The target is a phage protein: MTREEMIKIIIKMYNETAEALEKADKEYNNDKKNAKKREVYRYVAAQEAVLNDLCYELEIDDLIDDGLDDEEK

The starting binder is a nanobody, numbered sequentially along its chain: QVQLAESGGGLVQPGGSLRLSCSASGGGFGFYAMGWYRQAPGKQRELVASIEAGLSQKTNYADSVKGRFTISRDNVEKRVYLEMNNLKPEDTAVYYCNAVRKKTEYWGQGTQVTVSS

The two are predicted to dock like this:
Amino acid sequence: MTREEMIKIIIKMYNETAEALEKADKEYNNDKKNAKKREVYRYVAAQEAVLNDLCYELEIDDLIDDGLDDEEK
Amino acid sequence: QVQLAESGGGLVQPGGSLRLSCSASGGGFGFYAMGWYRQAPGKQRELVASIEAGLSQKTNYADSVKGRFTISRDNVEKRVYLEMNNLKPEDTAVYYCNAVRKKTEYWGQGTQVTVSS
Repeated sequence: MTREEMIKIIIKMYNETAEALEKADKEYNNDKKNAKKREVYRYVAAQEAVLNDLCYELEIDDLIDDGLDDEEK
Repeated sequence: QVQLAESGGGLVQPGGSLRLSCSASGGGFGFYAMGWYRQAPGKQRELVASIEAGLSQKTNYADSVKGRFTISRDNVEKRVYLEMNNLKPEDTAVYYCNAVRKKTEYWGQGTQVTVSS
């Protein structure tokens, strides 16, 4: 497996997790006393945090362009 | 776009303590270096403390607050904190949360900290 192929997999994992986090965040914020929704939010947020650190340490966060930074236009 | 909201400010006596909290919304919190700045009336906004992104989470402090203030971050809860101990009247200011990635900066609305007898 090439470095480029590995990077594509990691970016895909991050983007899918970031999308899941956005959905979980909306559901939790619309029903903040729902313990199940809070649990789902925290679970996905922890996954996203780990993938954030991975992308940052590999210096590939610049390849994530789905609205994280307005200056990437 | 990142949106930042500060809380935890207030009135405290000299020698007292406060803990400021900043919540972030929006994507990619863990890619941002986070910081606390303060601005007293008639003065320029100055850096108080910063914490880098990534696993290192390296911190930097203004000389005037070293040993008294502690910055930390929680990448799961998407929050940054400033624990302020042994507060002095000179620490009186509006405190702002800041997020920086590349050339992009975001600021909160600020929370007032007043240290007075």

Every structure and binding effect described here is predicted by computation, not measured.

In the starting binder's CDR1, Phe31 lies against target Tyr14, Asn52, Cys55, Tyr56, Asp61, Ile64 and Leu68, while Gln57 in CDR2 has no steady partner. What do Phe31→Leu and Gln57→Gly do?

Prediction: The variant binds about equally well, and the incumbent stays. Leu31 packs against only target Asn52 and Asp61, so the ring's broad coverage appears dispensable.

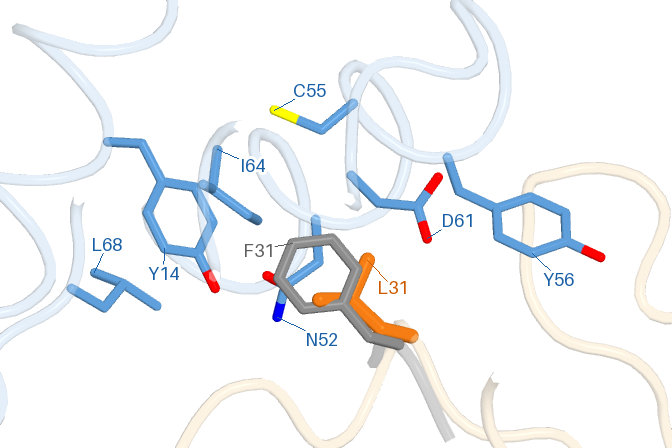
Phe31→Leu near target Tyr14, Asn52 and Tyr56, with the old side chain gray, the new one orange and target residues blue. Only one of the repeated predictions is pictured each time, with dashes for its possible hydrogen bonds; the text follows the consensus of the predictions, so the two can differ.

Binder Gly28 grazes target Tyr14, Glu48, Asn52 and Leu68, Phe31 occupies its broad patch, and Lys102 in CDR3 pairs with target Asp62. What follows from Gly28→Tyr, Phe31→Lys and Lys102→His?

Prediction: This is a poorer predicted binder, with no reliable placement on the target. Added bulk, a charge in a partly nonpolar patch or a lost salt bridge could each contribute.

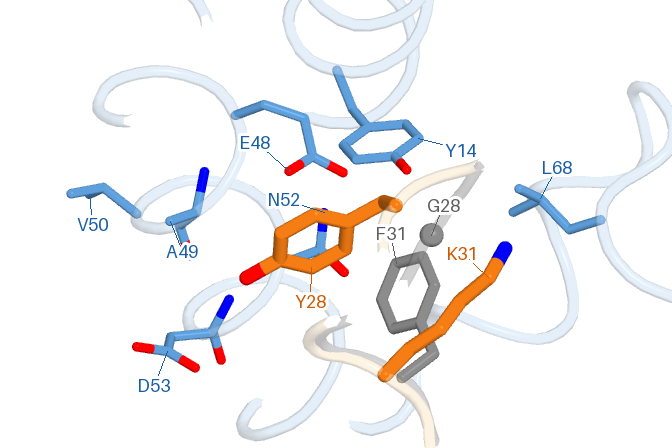
Phe31→Lys and Gly28→Tyr laid onto the earlier pose, near target Tyr14, Glu48 and Asn52.

Binder Gly27 brushes target Leu68, and Gly28 is similarly light in its contacts. How do Gly27→Asn and Gly28→Asp fare?

Prediction: The pair is predicted to bind worse. Asp28 sits near target Asp65, and binder Phe31 loses its backbone hydrogen bond to target Asn52. Repulsion between the acids is a plausible cause.

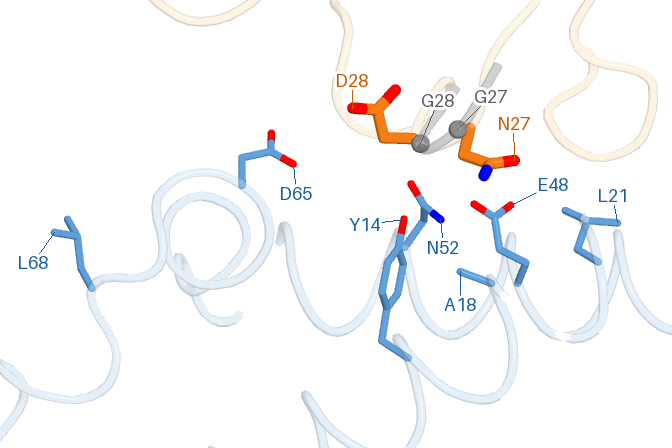
Gly27→Asn and Gly28→Asp near target Leu21, Glu48 and Asp65.

The backbones of binder Gly30 and Phe31 both hydrogen-bond to target Asn52. What happens with Gly30→Ile and Phe31→Leu?

Prediction: Binding is essentially unchanged, and the incumbent remains. The pose shifts, putting Ile30 against target Ala45 and Ala49, while CDR2 loses contacts with target Asp53, Tyr56 and Glu57. Gains and losses seem to cancel.

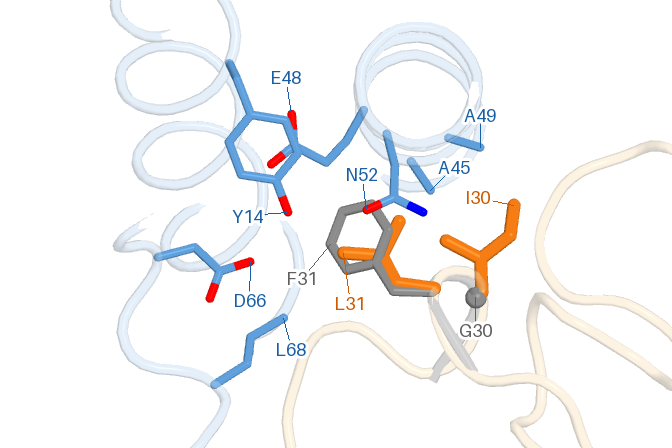
Gly30→Ile and Phe31→Leu near target Ala45, Ala49 and Asn52, with the old binder laid onto the new pose.

Gly54 in CDR2 skims target Asp53, Tyr56 and Glu57. What if Gly54→Tyr accompanies Phe31→Leu, at the patch around target Asn52?

Prediction: The result is a far poorer predicted binder with no trustworthy pose. Since Leu31 was tolerated before, suspicion falls on Tyr54, which may not fit so close to the helix.

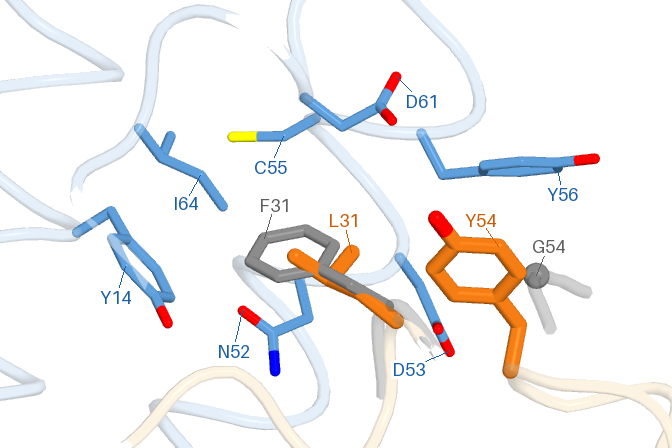
Phe31→Leu and Gly54→Tyr near target Asn52, Asp53 and Tyr56.

Binder Tyr32 hydrogen-bonds to the backbone of target Leu68, and Leu55 rests on target Asp53 and Glu57. What do Tyr32→Lys and Leu55→Arg bring?

Prediction: This design is predicted to bind better and becomes the incumbent. In a shifted pose, Lys32 packs against target Tyr56, Arg55 keeps a backbone hydrogen bond to target Glu57, and CDR1 gains bonds to target Tyr14 and Asp25. Positive charge probably suits this acidic surface, though neither mutation is tested alone.

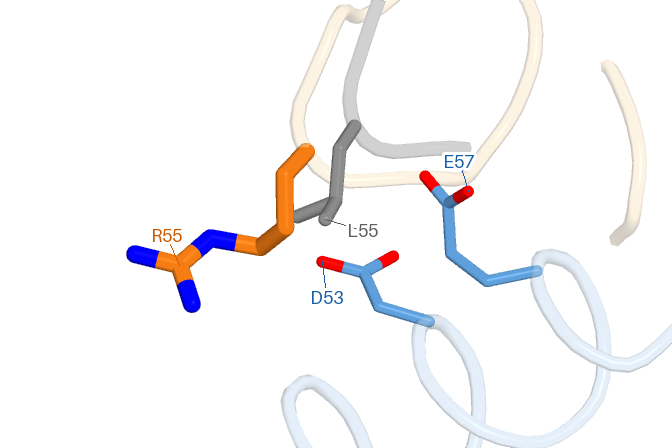
Leu55→Arg beside target Asp53 and Glu57.

Binder Phe31 now makes just its backbone bond to target Asn52, while Thr104 and Tyr106 in CDR3 lack steady partners. How do Phe31→Leu, Thr104→Asn and Tyr106→Lys compare?

Prediction: Together they make a poorer predicted binder. Leu31 keeps the bond, and binder Lys32 gains a salt bridge to target Asp61, so the contacts do not explain the decline.

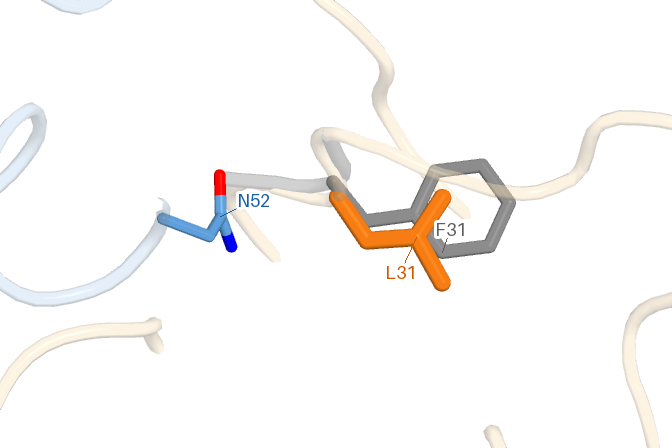
Phe31→Leu beside target Asn52.

In CDR1, Gly26 hydrogen-bonds through its backbone to target Asp25, while Thr104 is unengaged. What comes of Gly26→Leu and Thr104→Asn?

Prediction: The variant is predicted to bind much worse. Leu26 settles on target Leu68 instead, and binder Gly30 and Lys78 lose their holds on target Tyr14 and Ala45, respectively. CDR1 may have been displaced.

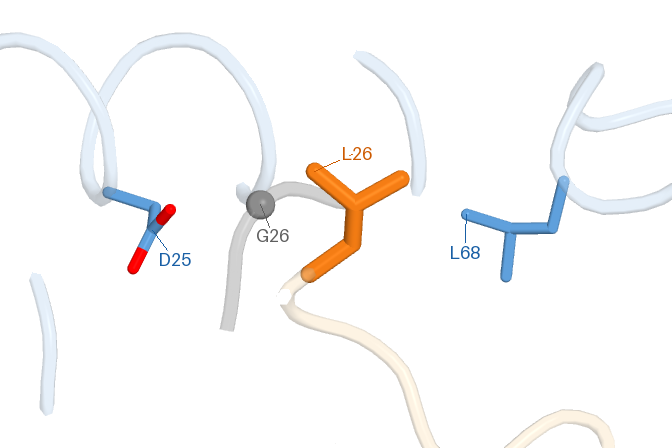
Gly26→Leu with target Asp25 and Leu68.

Binder Gly27 lightly touches target Leu21, Glu22 and Asp25, and Arg101 in CDR3 grazes target Ile64 and Asp65. What is the effect of Gly27→Asp and Arg101→Val?

Prediction: A much poorer predicted binder results. Asp27 lies against target Glu22, and Val101 finds no steady partner. Both mutations make the binder more negative, which likely suits these acidic patches badly.

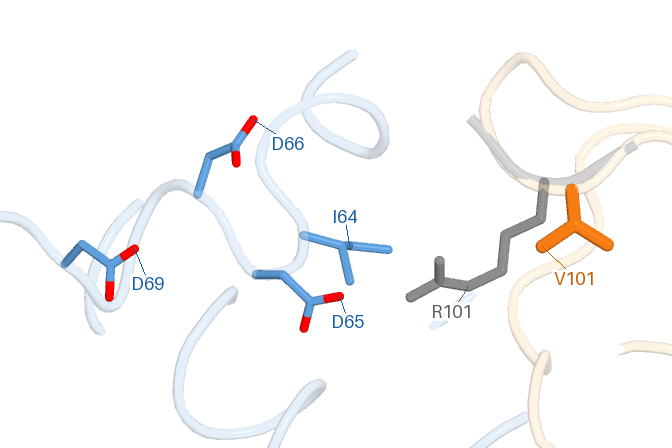
Arg101→Val near target Ile64, Asp65, Asp66 and Asp69.

The backbones of binder Gly54 and Arg55 hydrogen-bond to target Asp53 and Glu57, respectively. Where do Gly54→Arg and Arg55→Tyr lead?

Prediction: They are predicted to bind far worse. Tyr55 keeps its bond, but Arg54 loses the one to target Asp53, and binder Glu52 no longer hydrogen-bonds to target Tyr56. Position 54 may need glycine's size or flexibility, although losing Arg55 could also matter.

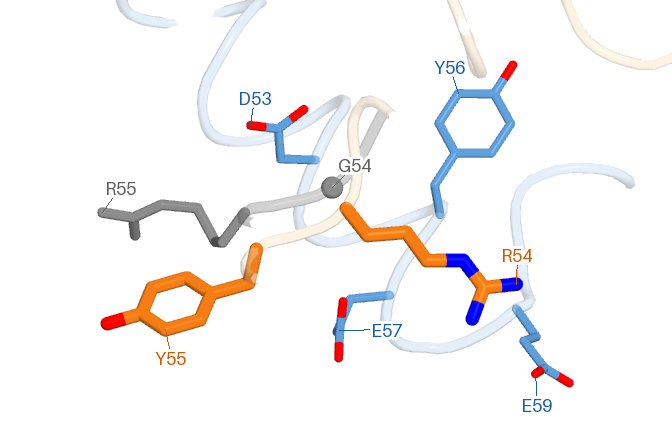
Gly54→Arg and Arg55→Tyr near target Asp53, Tyr56 and Glu57.

Binder Gly26 and Phe31 make backbone bonds to target Asp25 and Asn52, and Ala33 has no steady contact. What about Gly26→Leu, Phe31→Leu and Ala33→Ser?

Prediction: This combination is a poorer predicted binder. Leu31 keeps its bond and Ser33 stays unengaged, while Leu26 only brushes target Asp25. Giving up a hydrogen bond for so little packing may be the cost.

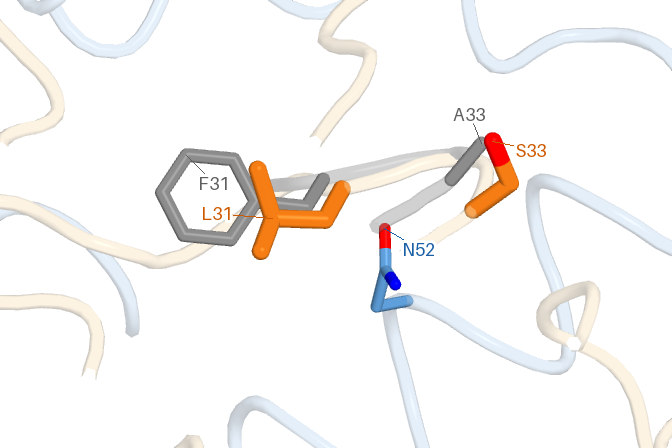
Phe31→Leu and Ala33→Ser with target Asn52.

With binder Phe31 bonded to target Asn52 and Tyr106 free of steady contacts, how do Phe31→Leu and Tyr106→Lys fare as a pair?

Prediction: The pair is predicted to bind better and becomes the incumbent. Leu31 preserves the backbone bond, and binder Lys32 gains a salt bridge to target Asp61. Lys106 finds no partner but may help through overall charge. The earlier, poorer variant differed only by Thr104→Asn, which marks that mutation as harmful in this setting.

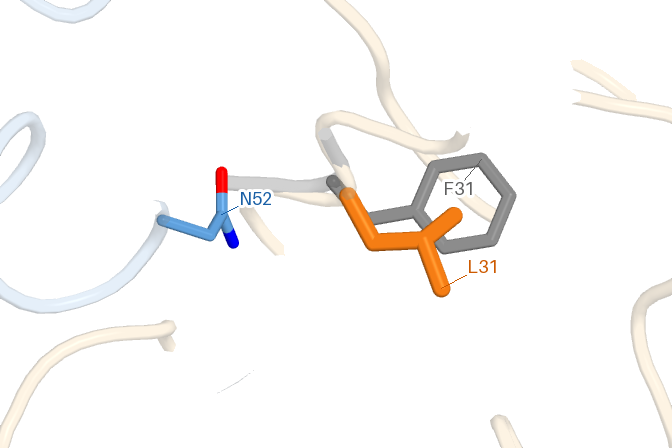
Phe31→Leu next to target Asn52.

Three binder glycines make backbone hydrogen bonds: Gly26 to target Asp25, Gly30 to target Tyr14 and Glu48, and Gly54 to target Asp53. What do Gly26→Ser, Gly30→Asn and Gly54→Ser do?

Prediction: The design is a far poorer predicted binder, and its placement is uncertain. Even small side chains may disturb these close approaches, but no single mutation can be blamed.

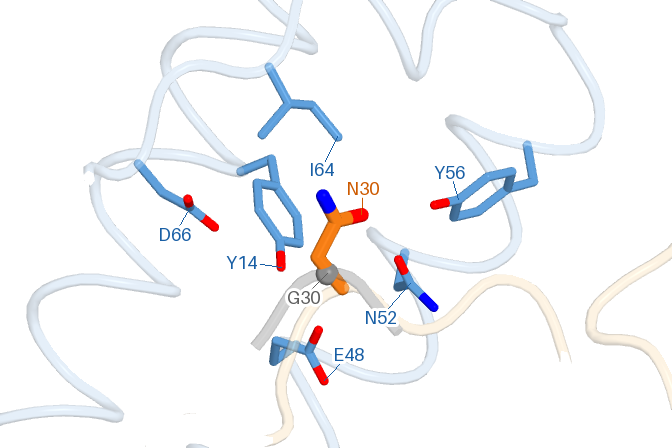
Gly30→Asn near target Tyr14, Glu48 and Asn52.

Binder Gly27 skims target Leu21, Glu22 and Asp25, Phe29 rests on target Leu21, and Arg101 bonds to the backbone of target Asp66. What follows from Gly27→Asp, Phe29→Trp and Arg101→Tyr?

Prediction: This trial's variant is predicted to bind far worse. The pose shifts and Trp29 packs widely, but Asp27 meets the like charges of target Glu22 and Asp25. Binder Lys32 also loses its salt bridges to target Asp61 and Asp62. Poorer charge matching probably outweighs the added packing.

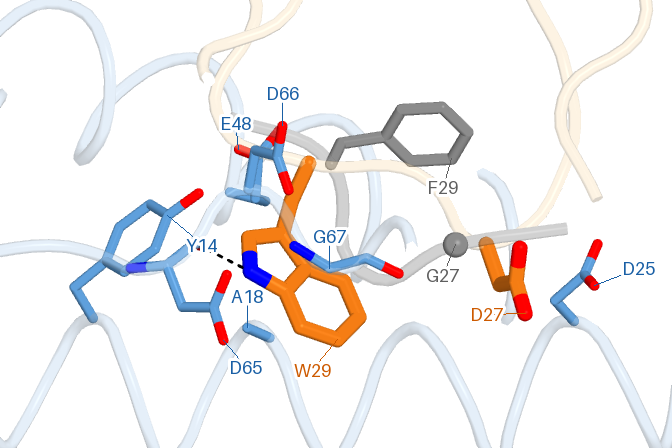
Phe29→Trp and Gly27→Asp near target Tyr14, Ala18, Asp25 and Glu48.

Binder Gly26 still bonds to target Asp25, Ser56 in CDR2 grazes target Glu57, and Thr104 has no steady partner. How do Gly26→Leu, Ser56→Glu and Thr104→Asn perform?

Prediction: They give a better predicted binder, which becomes the incumbent. Leu26 packs against target Leu21, Glu22 and Asp25, and binder Lys102 gains a salt bridge to target Asp69. Glu56 and Asn104 make no steady contact. Leu26 and Asn104 both appeared in poorer variants, so their effects seem to depend on the surrounding sequence.

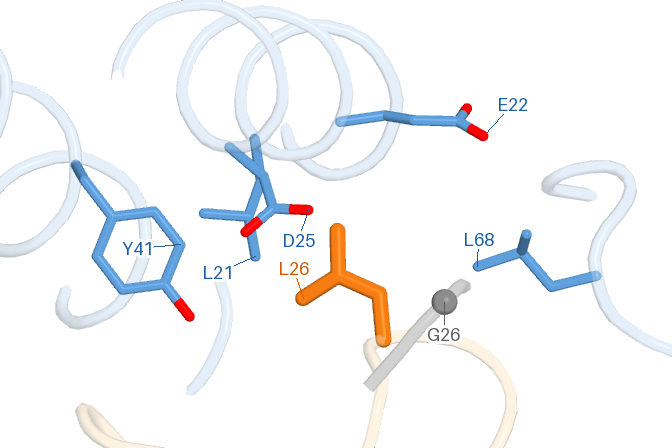
Gly26→Leu near target Leu21, Glu22 and Asp25, with the old binder laid onto the new pose.

Binder Leu26 lies on that helical patch, while Arg101 forms salt bridges with target Asp66 and Asp69 and packs on target Leu68. What happens with Leu26→Tyr and Arg101→Tyr?

Prediction: The variant is predicted to bind much worse. Tyr26 makes only glancing contact with target Asp25. Tyr101 retains the packing but neither salt bridge, suggesting that a ring cannot stand in for arginine's charge.

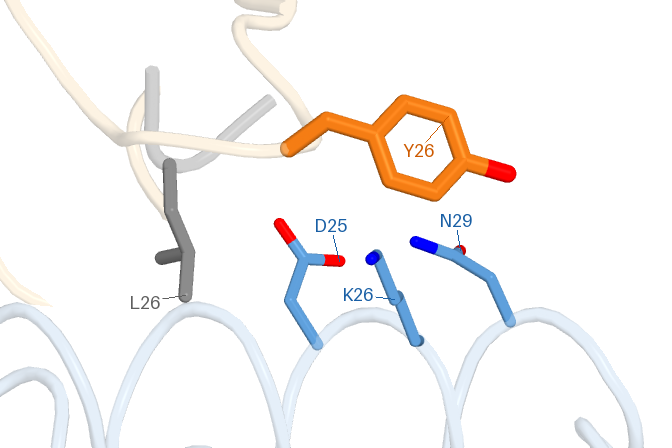
Leu26→Tyr near target Asp25, Lys26 and Asn29, with the old binder laid onto the new pose.

Binder Leu26 covers target Leu21, Glu22 and Asp25, and Gly30 just brushes target Asn52. What do Leu26→Ile and Gly30→Leu change?

Prediction: This is a far poorer predicted binder. Leu30 packs against target Tyr14, Asn52, Asp61 and Ile64, but the pose shifts, Ile26 only grazes target Asp25, and binder Glu77 loses its salt bridge to target Arg38. Filling one spot seems to loosen several others.

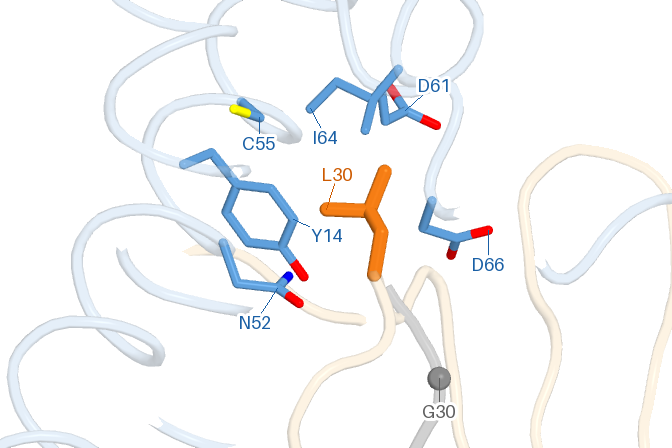
Gly30→Leu near target Tyr14, Asn52, Asp61 and Ile64, with the old binder laid onto the new pose.

The best design carries Gly26→Leu, Phe31→Leu, Tyr32→Lys, Leu55→Arg, Ser56→Glu, Thr104→Asn and Tyr106→Lys. It is predicted to bind far better than the start, with a confidently modelled interface: QVQLAESGGGLVQPGGSLRLSCSASLGGFGLKAMGWYRQAPGKQRELVASIEAGREQKTNYADSVKGRFTISRDNVEKRVYLEMNNLKPEDTAVYYCNAVRKKNEKWGQGTQVTVSS

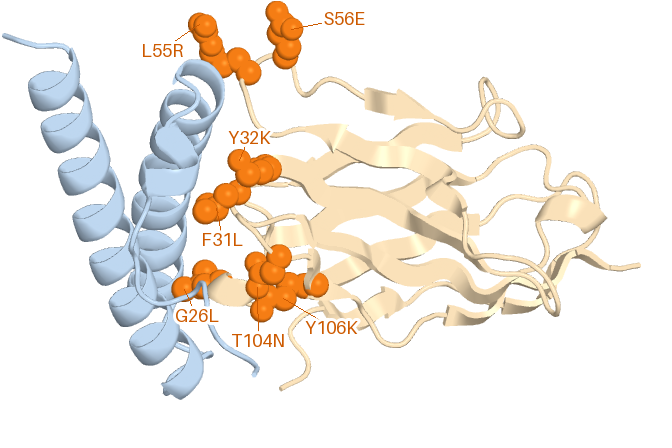
The final complex, with the target pale blue, the binder pale orange and side chains that differ from the start as orange spheres.

For this target, the predictions favor positive side chains facing the acidic stretch from Asp61 to Asp69. Binder Lys32 pairs with target Asp61 and Asp62, Arg101 with Asp66 and Asp69, and Lys102 with Asp69. The framework adds matching charges, with binder Glu77 at target Arg38 and Arg42, and binder Lys78 at target Glu48.

Moderate nonpolar side chains suit CDR1 in the final pose: Leu26 against target Leu21, Glu22 and Asp25, and Leu31 against target Ile64. Binder Glu52 and Ala53 pack on target Tyr56, while the backbones of Leu31, Gly54 and Arg55 hydrogen-bond to target Asn52, Asp53 and Glu57, respectively.

The predictions argue against aspartate at binder position 27 or 28, replacing Gly54 or Arg101, and swapping Leu26 for tyrosine or isoleucine. No replacement of Gly30 brought a gain. These mutations all came in combinations, so each caution is an inference.